# Reading a nanobody's interface with an EthD domain protein

The starting design is a nanobody (VHH) modelled against a helical surface of an EthD domain-containing protein from Alphaproteobacteria.

Target sequence: MIKMSFAVYRRPDLTQEQFLDHWFNIHAPIAKKYAKALRIRRYVQLHGGDYEAARQMTQSRGCQPPHDGVVEIWWDSEEDRLAGAASPEGQEGGRLLQADELNFCDMSRSSVMFGVERVIIDELDG

Starting nanobody: QVQLQESGGGLVQAGGSLRLSCAASGSISKSYIMGWYRQAPGKQREFVAISASKVTILAGSVKGRFTISRDNAKNTVYLQMNSLEPEDTAVYYCNVLNKDNDYWGQGTQVTVSA

Computed backbone of the complex, before any changes:
Amino acid sequence: MIKMSFAVYRRPDLTQEQFLDHWFNIHAPIAKKYAKALRIRRYVQLHGGDYEAARQMTQSRGCQPPHDGVVEIWWDSEEDRLAGAASPEGQEGGRLLQADELNFCDMSRSSVMFGVERVIIDELDG
Amino acid sequence: QVQLQESGGGLVQAGGSLRLSCAASGSISKSYIMGWYRQAPGKQREFVAISASKVTILAGSVKGRFTISRDNAKNTVYLQMNSLEPEDTAVYYCNVLNKDNDYWGQGTQVTVSA
């Protein structure tokens, strides 16, 4: 499996609540509609909050300001990801998702990576 | 459930204009997306335009010729189609999308004669 992790900052003119509302209620439905065509196996939004731990760790470690959320997306392989993205319906979904980001994301501050998970500890039940 | 009523389709000569409308009624959640898709004979359904919040998104093939607008008080979306070409001939479908459901209208035929 290959995973995308996209750390996102909200547009400066939005509150966190407005950002999360658009992301969950507008953007996520578009992603869900095209998930099969894009060959997405799992799609998860990590919604940021006002956590004291984030402020404290940022300060104590000299980190960049916390991002407002992370989307994580899994594919079976890079080959599957590319095949989905190249398909006619996948291209449509990709264009719509990218255009909708203008509604709520500050892409200039945001950061995307791709990688392979290496599980070290897994004690989740269920 | 949500019901979609499409209108405005018909036969028009190339270079002409049509305005499609779609009214949504029934149980609609607070946040939703309205848009238009089309399907030409022998082709897959394709995206034409959507209205999402204050942003509109148009397919590249219709930019500069089509305009989408929305009246939130009436839960109605409009597609203004100008400079119509024979390649625009298709069944046009209204779509309402929210986090729970993907609703489709029955479609309205648009035919553009040479």

Residues are numbered sequentially along each chain, without an antibody numbering scheme. Every structure here is computed, as is every verdict on whether binding rises, falls or holds, and nothing is measured.

The nanobody's CDR1 and CDR3 loops lie along the target's Asn25 to Lys33, while CDR2 reaches Ile26, Leu96, Ala99 and Asn103. From the framework, Tyr37 meets the target's Lys33 and Tyr34, and Phe47 meets Glu92 and Leu96.

Each design makes one mutation in the nanobody and is compared with the reference, the best design so far.

## The CDR2 loop

What does Ile50Val do to a CDR2 residue that has no steady target contact in the starting design?

Prediction: Binding is much weaker, and the model cannot place the nanobody with confidence. Valine is just one carbon smaller, and the starting contacts do not explain so large an effect.

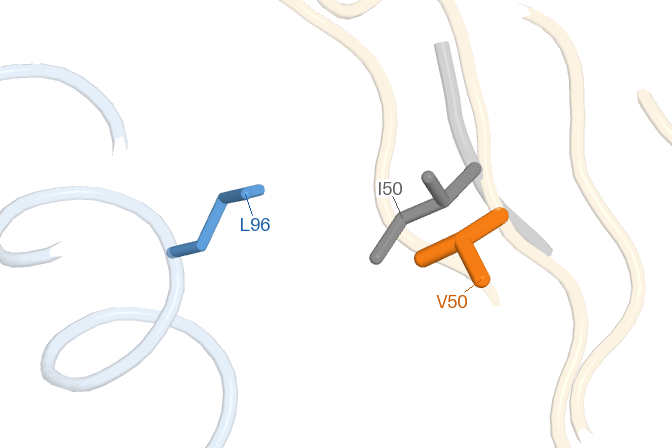
Ile50Val near the target's Leu96, with the old side chain gray, the new one orange and target residues blue. Here and below, any dashes link polar atoms that lie close in one sampled model; the text follows the consensus of the predictions, so the two can differ.

The nanobody's Ile57 rests on the target's Leu96 and Ala99. How does Ile57Ser fare?

Prediction: A large loss, with no reliable binding pose. Small, polar serine probably cannot cover this hydrophobic patch as isoleucine does.

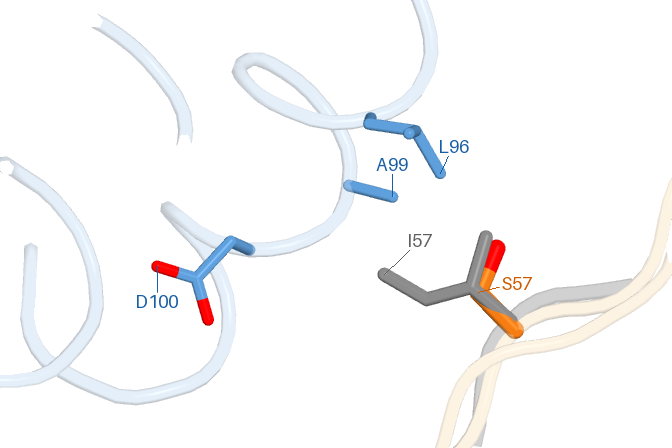
Ile57Ser, overlaid on the reference pose, with the target's Leu96, Ala99 and Asp100.

What about Val55Ser, where valine leans against the target's Asn103?

Prediction: The modelled interface improves, and this design becomes the reference. Ser55 hydrogen-bonds to Asn103, whose polar amide likely suits a small hydroxyl better than valine's methyl groups.

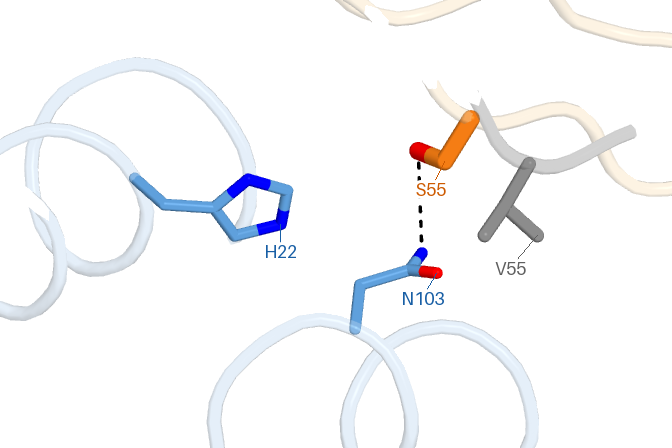
Val55Ser beside the target's His22 and Asn103.

The nanobody's Ala52 touches the target's Ile26. What follows from Ala52Met?

Prediction: Binding is weaker. Met52 lies against the target's Asp100 instead, and the nanobody's Tyr37 gains a hydrogen bond to Lys33. Trading a hydrophobic neighbour for a charged one is probably a poor deal for methionine.

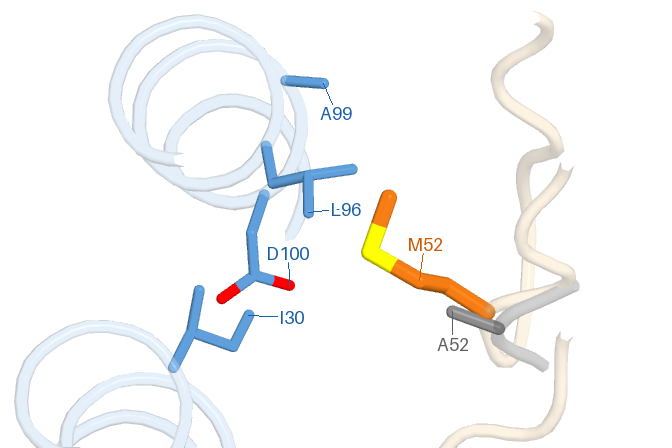
Ala52Met, with the earlier nanobody overlaid on the new pose, among the target's Ile30, Leu96, Ala99 and Asp100.

## The CDR3 and CDR1 loops

In CDR3, Lys99 hydrogen-bonds through its backbone to the target's Lys32. What does Lys99Val change?

Prediction: A large gain, so Val99 joins Ser55 in the reference. The backbone bond survives, and the nanobody's Trp104 now rests on the target's Lys33. Removing a positive charge near the target's Lys32 and Lys33 may ease repulsion.

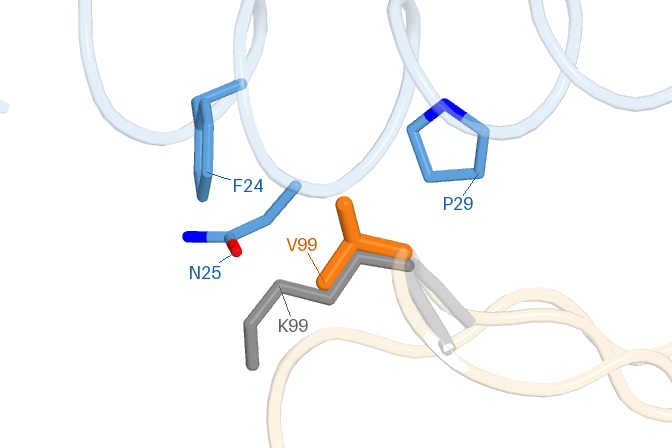
Lys99Val with the target's Phe24, Asn25 and Pro29.

Tyr32 in CDR1 makes no consistent contact with the target. How does Tyr32Lys turn out?

Prediction: The modelled interface deteriorates sharply. Lysine makes no consistent contact either, so any explanation is indirect. Perhaps the aromatic ring supports the loop's shape.

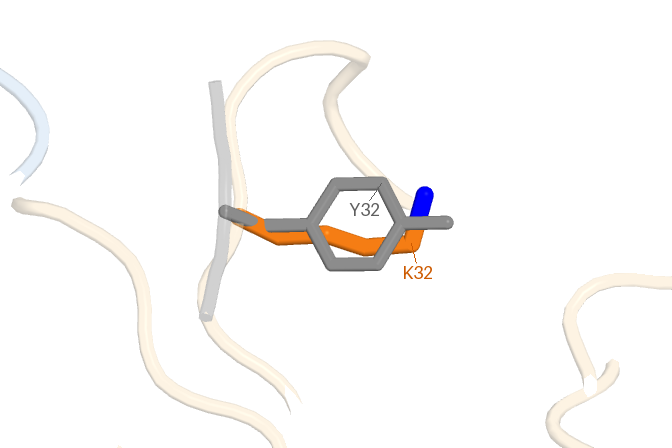
Tyr32Lys, with no target residue close enough to draw.

## Around CDR2, and position 98 in CDR3

The nanobody's Leu58 also lacks a steady partner on the target. What is the effect of Leu58Tyr?

Prediction: The mutation is harmful. Tyrosine finds no lasting partner, and the contacts leave the loss unexplained.

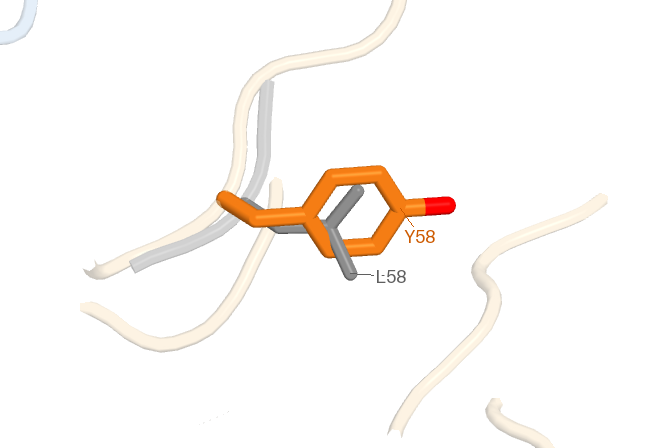
Leu58Tyr, with no target residue within drawing range.

In the current reference, Ile57 touches the target's Asp100 as well as Leu96 and Ala99. What happens with Ile57Glu?

Prediction: Binding is far weaker, and the pose becomes uncertain. Like serine, glutamate is probably too polar for this patch, and it would also bring negative charge close to Asp100.

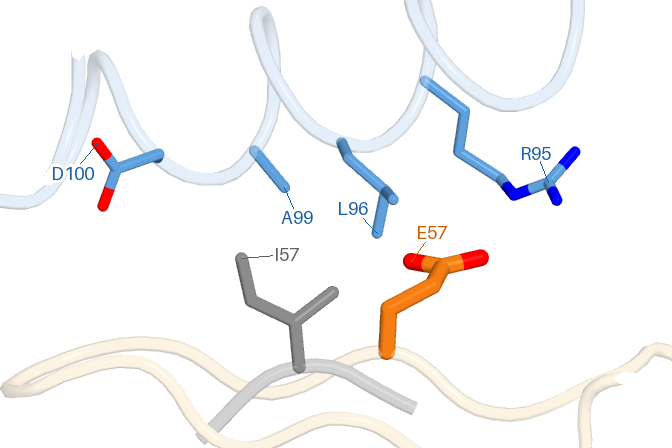
Ile57Glu with the target's Arg95, Leu96, Ala99 and Asp100.

Asn98 in CDR3 only grazes the target's Pro29. Where does Asn98Glu lead?

Prediction: To a large loss. Glutamate still just brushes Pro29, but the nanobody's Tyr37 stops packing against Lys33, and its Ile50 and Ile57 both leave Leu96. Such distant changes suggest that the whole nanobody sits differently.

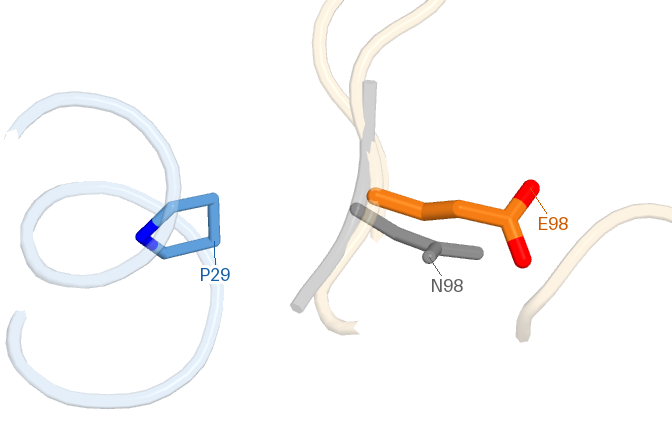
Asn98Glu next to the target's Pro29.

What comes of Ser55Gly, at the serine that hydrogen-bonds to the target's Asn103?

Prediction: It is very harmful, and no dependable pose emerges. Glycine has no hydroxyl to offer Asn103, and its flexibility may loosen the loop.

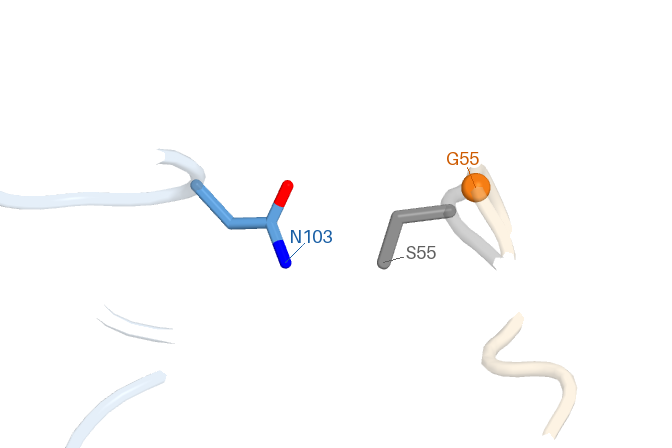
Ser55Gly, overlaid on the reference pose, with the target's Asn103.

And Ser55Asp, at that same partner of Asn103?

Prediction: The modelled interface deteriorates greatly. Aspartate touches Asn103 without forming the hydrogen bond. Polarity alone seems insufficient here, and serine's small size and neutral hydroxyl probably both matter.

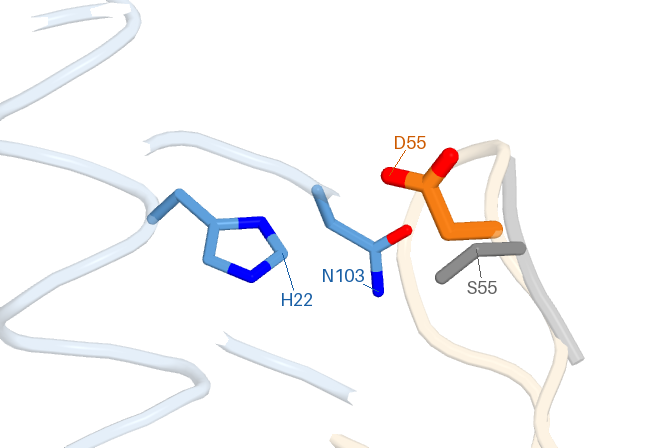
Ser55Asp beside the target's His22 and Asn103.

By now the nanobody's Ile50 sits against the target's Leu96. How does Ile50Thr compare?

Prediction: Binding is much weaker, with no convincing placement. Threonine and valine both keep isoleucine's branching but are shorter, so the position likely needs the full hydrophobic side chain.

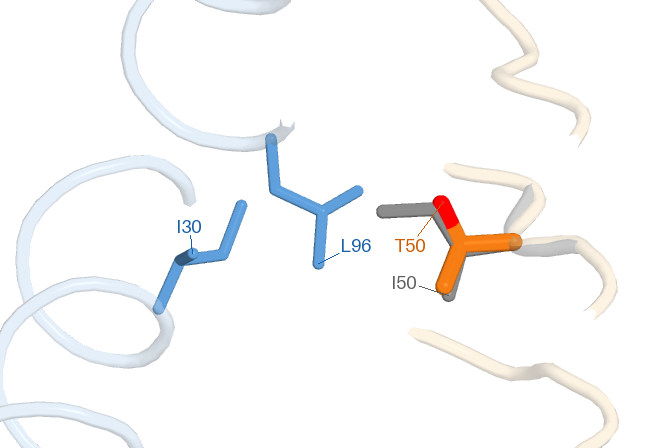
Ile50Thr, overlaid on the reference pose, with the target's Ile30 and Leu96.

What does Ile57Met do where isoleucine covers the target's Leu96, Ala99 and Asp100?

Prediction: A heavy loss, and the model settles on no trustworthy pose. Methionine is hydrophobic but unbranched and flexible. Together with serine and glutamate, it suggests that isoleucine's shape counts as well as its greasiness.

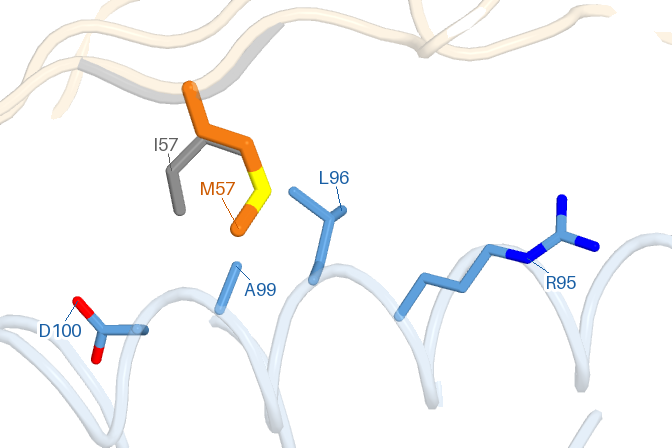
Ile57Met, overlaid on the reference pose, with the target's Arg95, Leu96, Ala99 and Asp100.

## Along the target's Ile26 to Lys33

Asp102 in CDR3 forms a salt bridge with the target's Lys33. What is the result of Asp102Tyr?

Prediction: The mutation is strongly harmful and leaves the nanobody's position in doubt. Neutral, bulky tyrosine cannot supply the charge pairing that probably anchors CDR3.

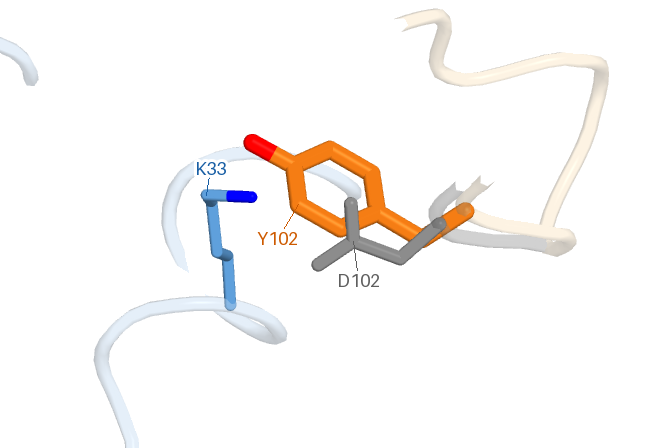
Asp102Tyr, overlaid on the reference pose, with the target's Lys33.

How does Asn98Asp behave at the asparagine that skims the target's Pro29?

Prediction: Binding is far weaker. Aspartate has nearly the same shape and skims Pro29 too, so that contact explains little. The neutral amide may help organise CDR3 in a way neither acid can.

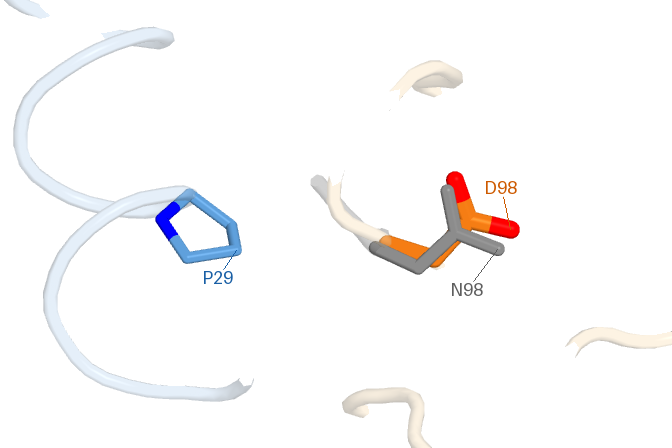
Asn98Asp next to the target's Pro29.

The nanobody's Leu97 now lies against the target's Pro29 and Lys33. What about Leu97Ser?

Prediction: The modelled interface deteriorates severely. Serine hardly reaches Lys33, and although the nanobody's Val99 picks up Pro29, its Ile33 leaves Ile30, its Ile50 leaves Leu96 and its Tyr37 loses the hydrogen bond to Tyr34. Its Glu46 also ends up near the target's like-charged Glu92. Leucine's bulk probably keeps the nanobody seated.

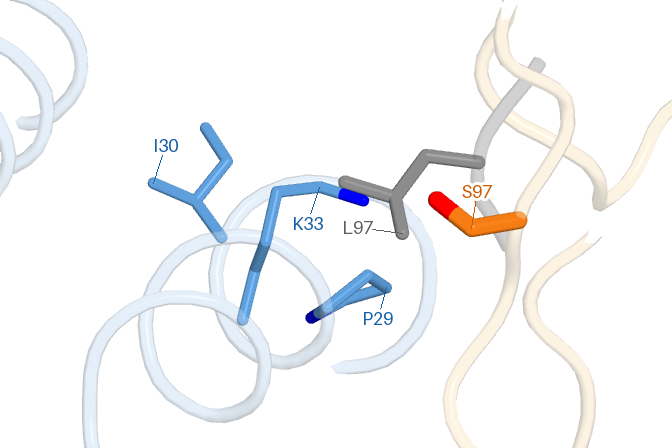
Leu97Ser with the target's Pro29, Ile30 and Lys33.

Ile33 in CDR1 nestles against the target's Ile26 and Ile30. What does Ile33Met bring?

Prediction: A large loss. Methionine keeps those partners and adds Pro29, but contacts disappear between the nanobody's Ile50 and Leu96, its Ile57 and Ala99, and its Leu97 and Lys33. The longer side chain may nudge the surfaces out of register.

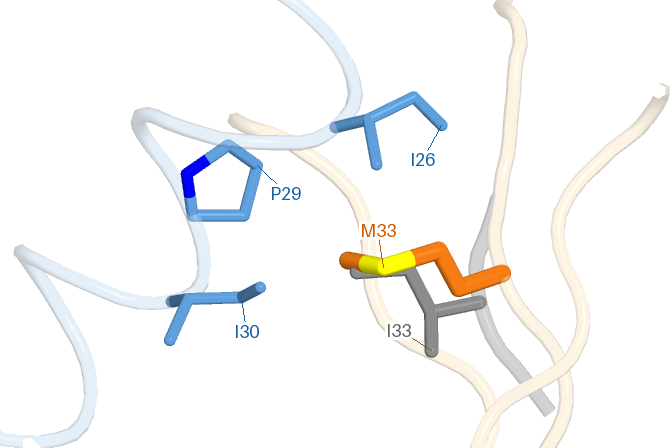
Ile33Met with the target's Ile26, Pro29 and Ile30.

What happens with Asn98Leu, given asparagine's glancing contact with the target's Pro29?

Prediction: Binding is much weaker, and no pose is well supported. Leucine is uncharged, so negative charge cannot explain every loss here. Asparagine more likely has a structural role in the loop.

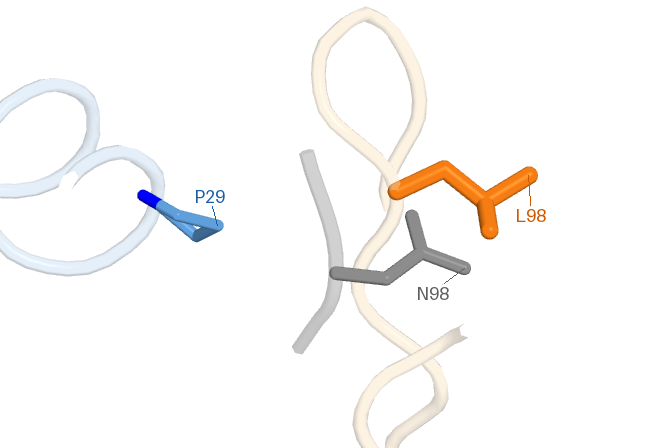
Asn98Leu next to the target's Pro29.

## The whole interface

The best design carries Val55Ser and Lys99Val. Its predicted binding is much stronger than the starting design's, though confidence in the modelled interface is only moderate.

Final nanobody: QVQLQESGGGLVQAGGSLRLSCAASGSISKSYIMGWYRQAPGKQREFVAISASKSTILAGSVKGRFTISRDNAKNTVYLQMNSLEPEDTAVYYCNVLNVDNDYWGQGTQVTVSA

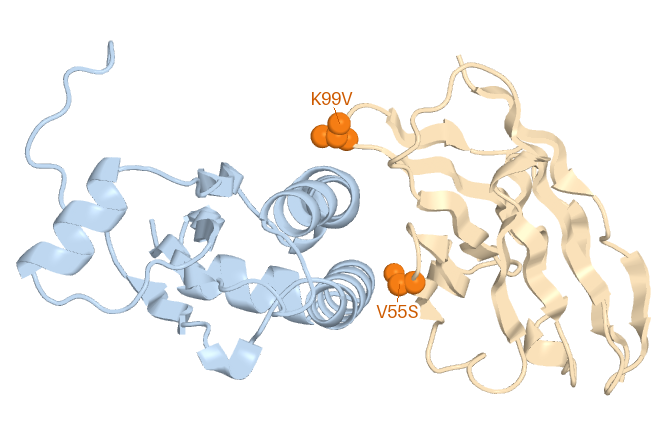
The final complex, with the target pale blue, the nanobody pale orange and the Val55Ser and Lys99Val side chains as orange spheres.

Against this target, the predictions favor closely fitted, branched hydrophobic side chains: the nanobody's Ile33 on Ile26 and Ile30, its Ile50 and Ile57 on Leu96, and its Leu97 on Pro29 and Lys33. Small Ala52 is preferred to methionine beside the target's Ile26. The framework's Tyr37, Phe47 and Trp104 also contribute contacts, but none is varied here.

For the target's polar residues, the predictions favor a small hydroxyl at nanobody position 55 facing Asn103, an acid at 102 facing Lys33, and uncharged valine over lysine at 99, whose backbone bonds to Lys32.

They argue against shrinking the hydrophobic residues or making them polar, against methionine in place of Ile33 or Ile57, and against acids at 55, 57 or 98. They also favor keeping the nanobody's Tyr32, Leu58 and Asn98, where every replacement tried carries a predicted cost despite little or no contact with the target.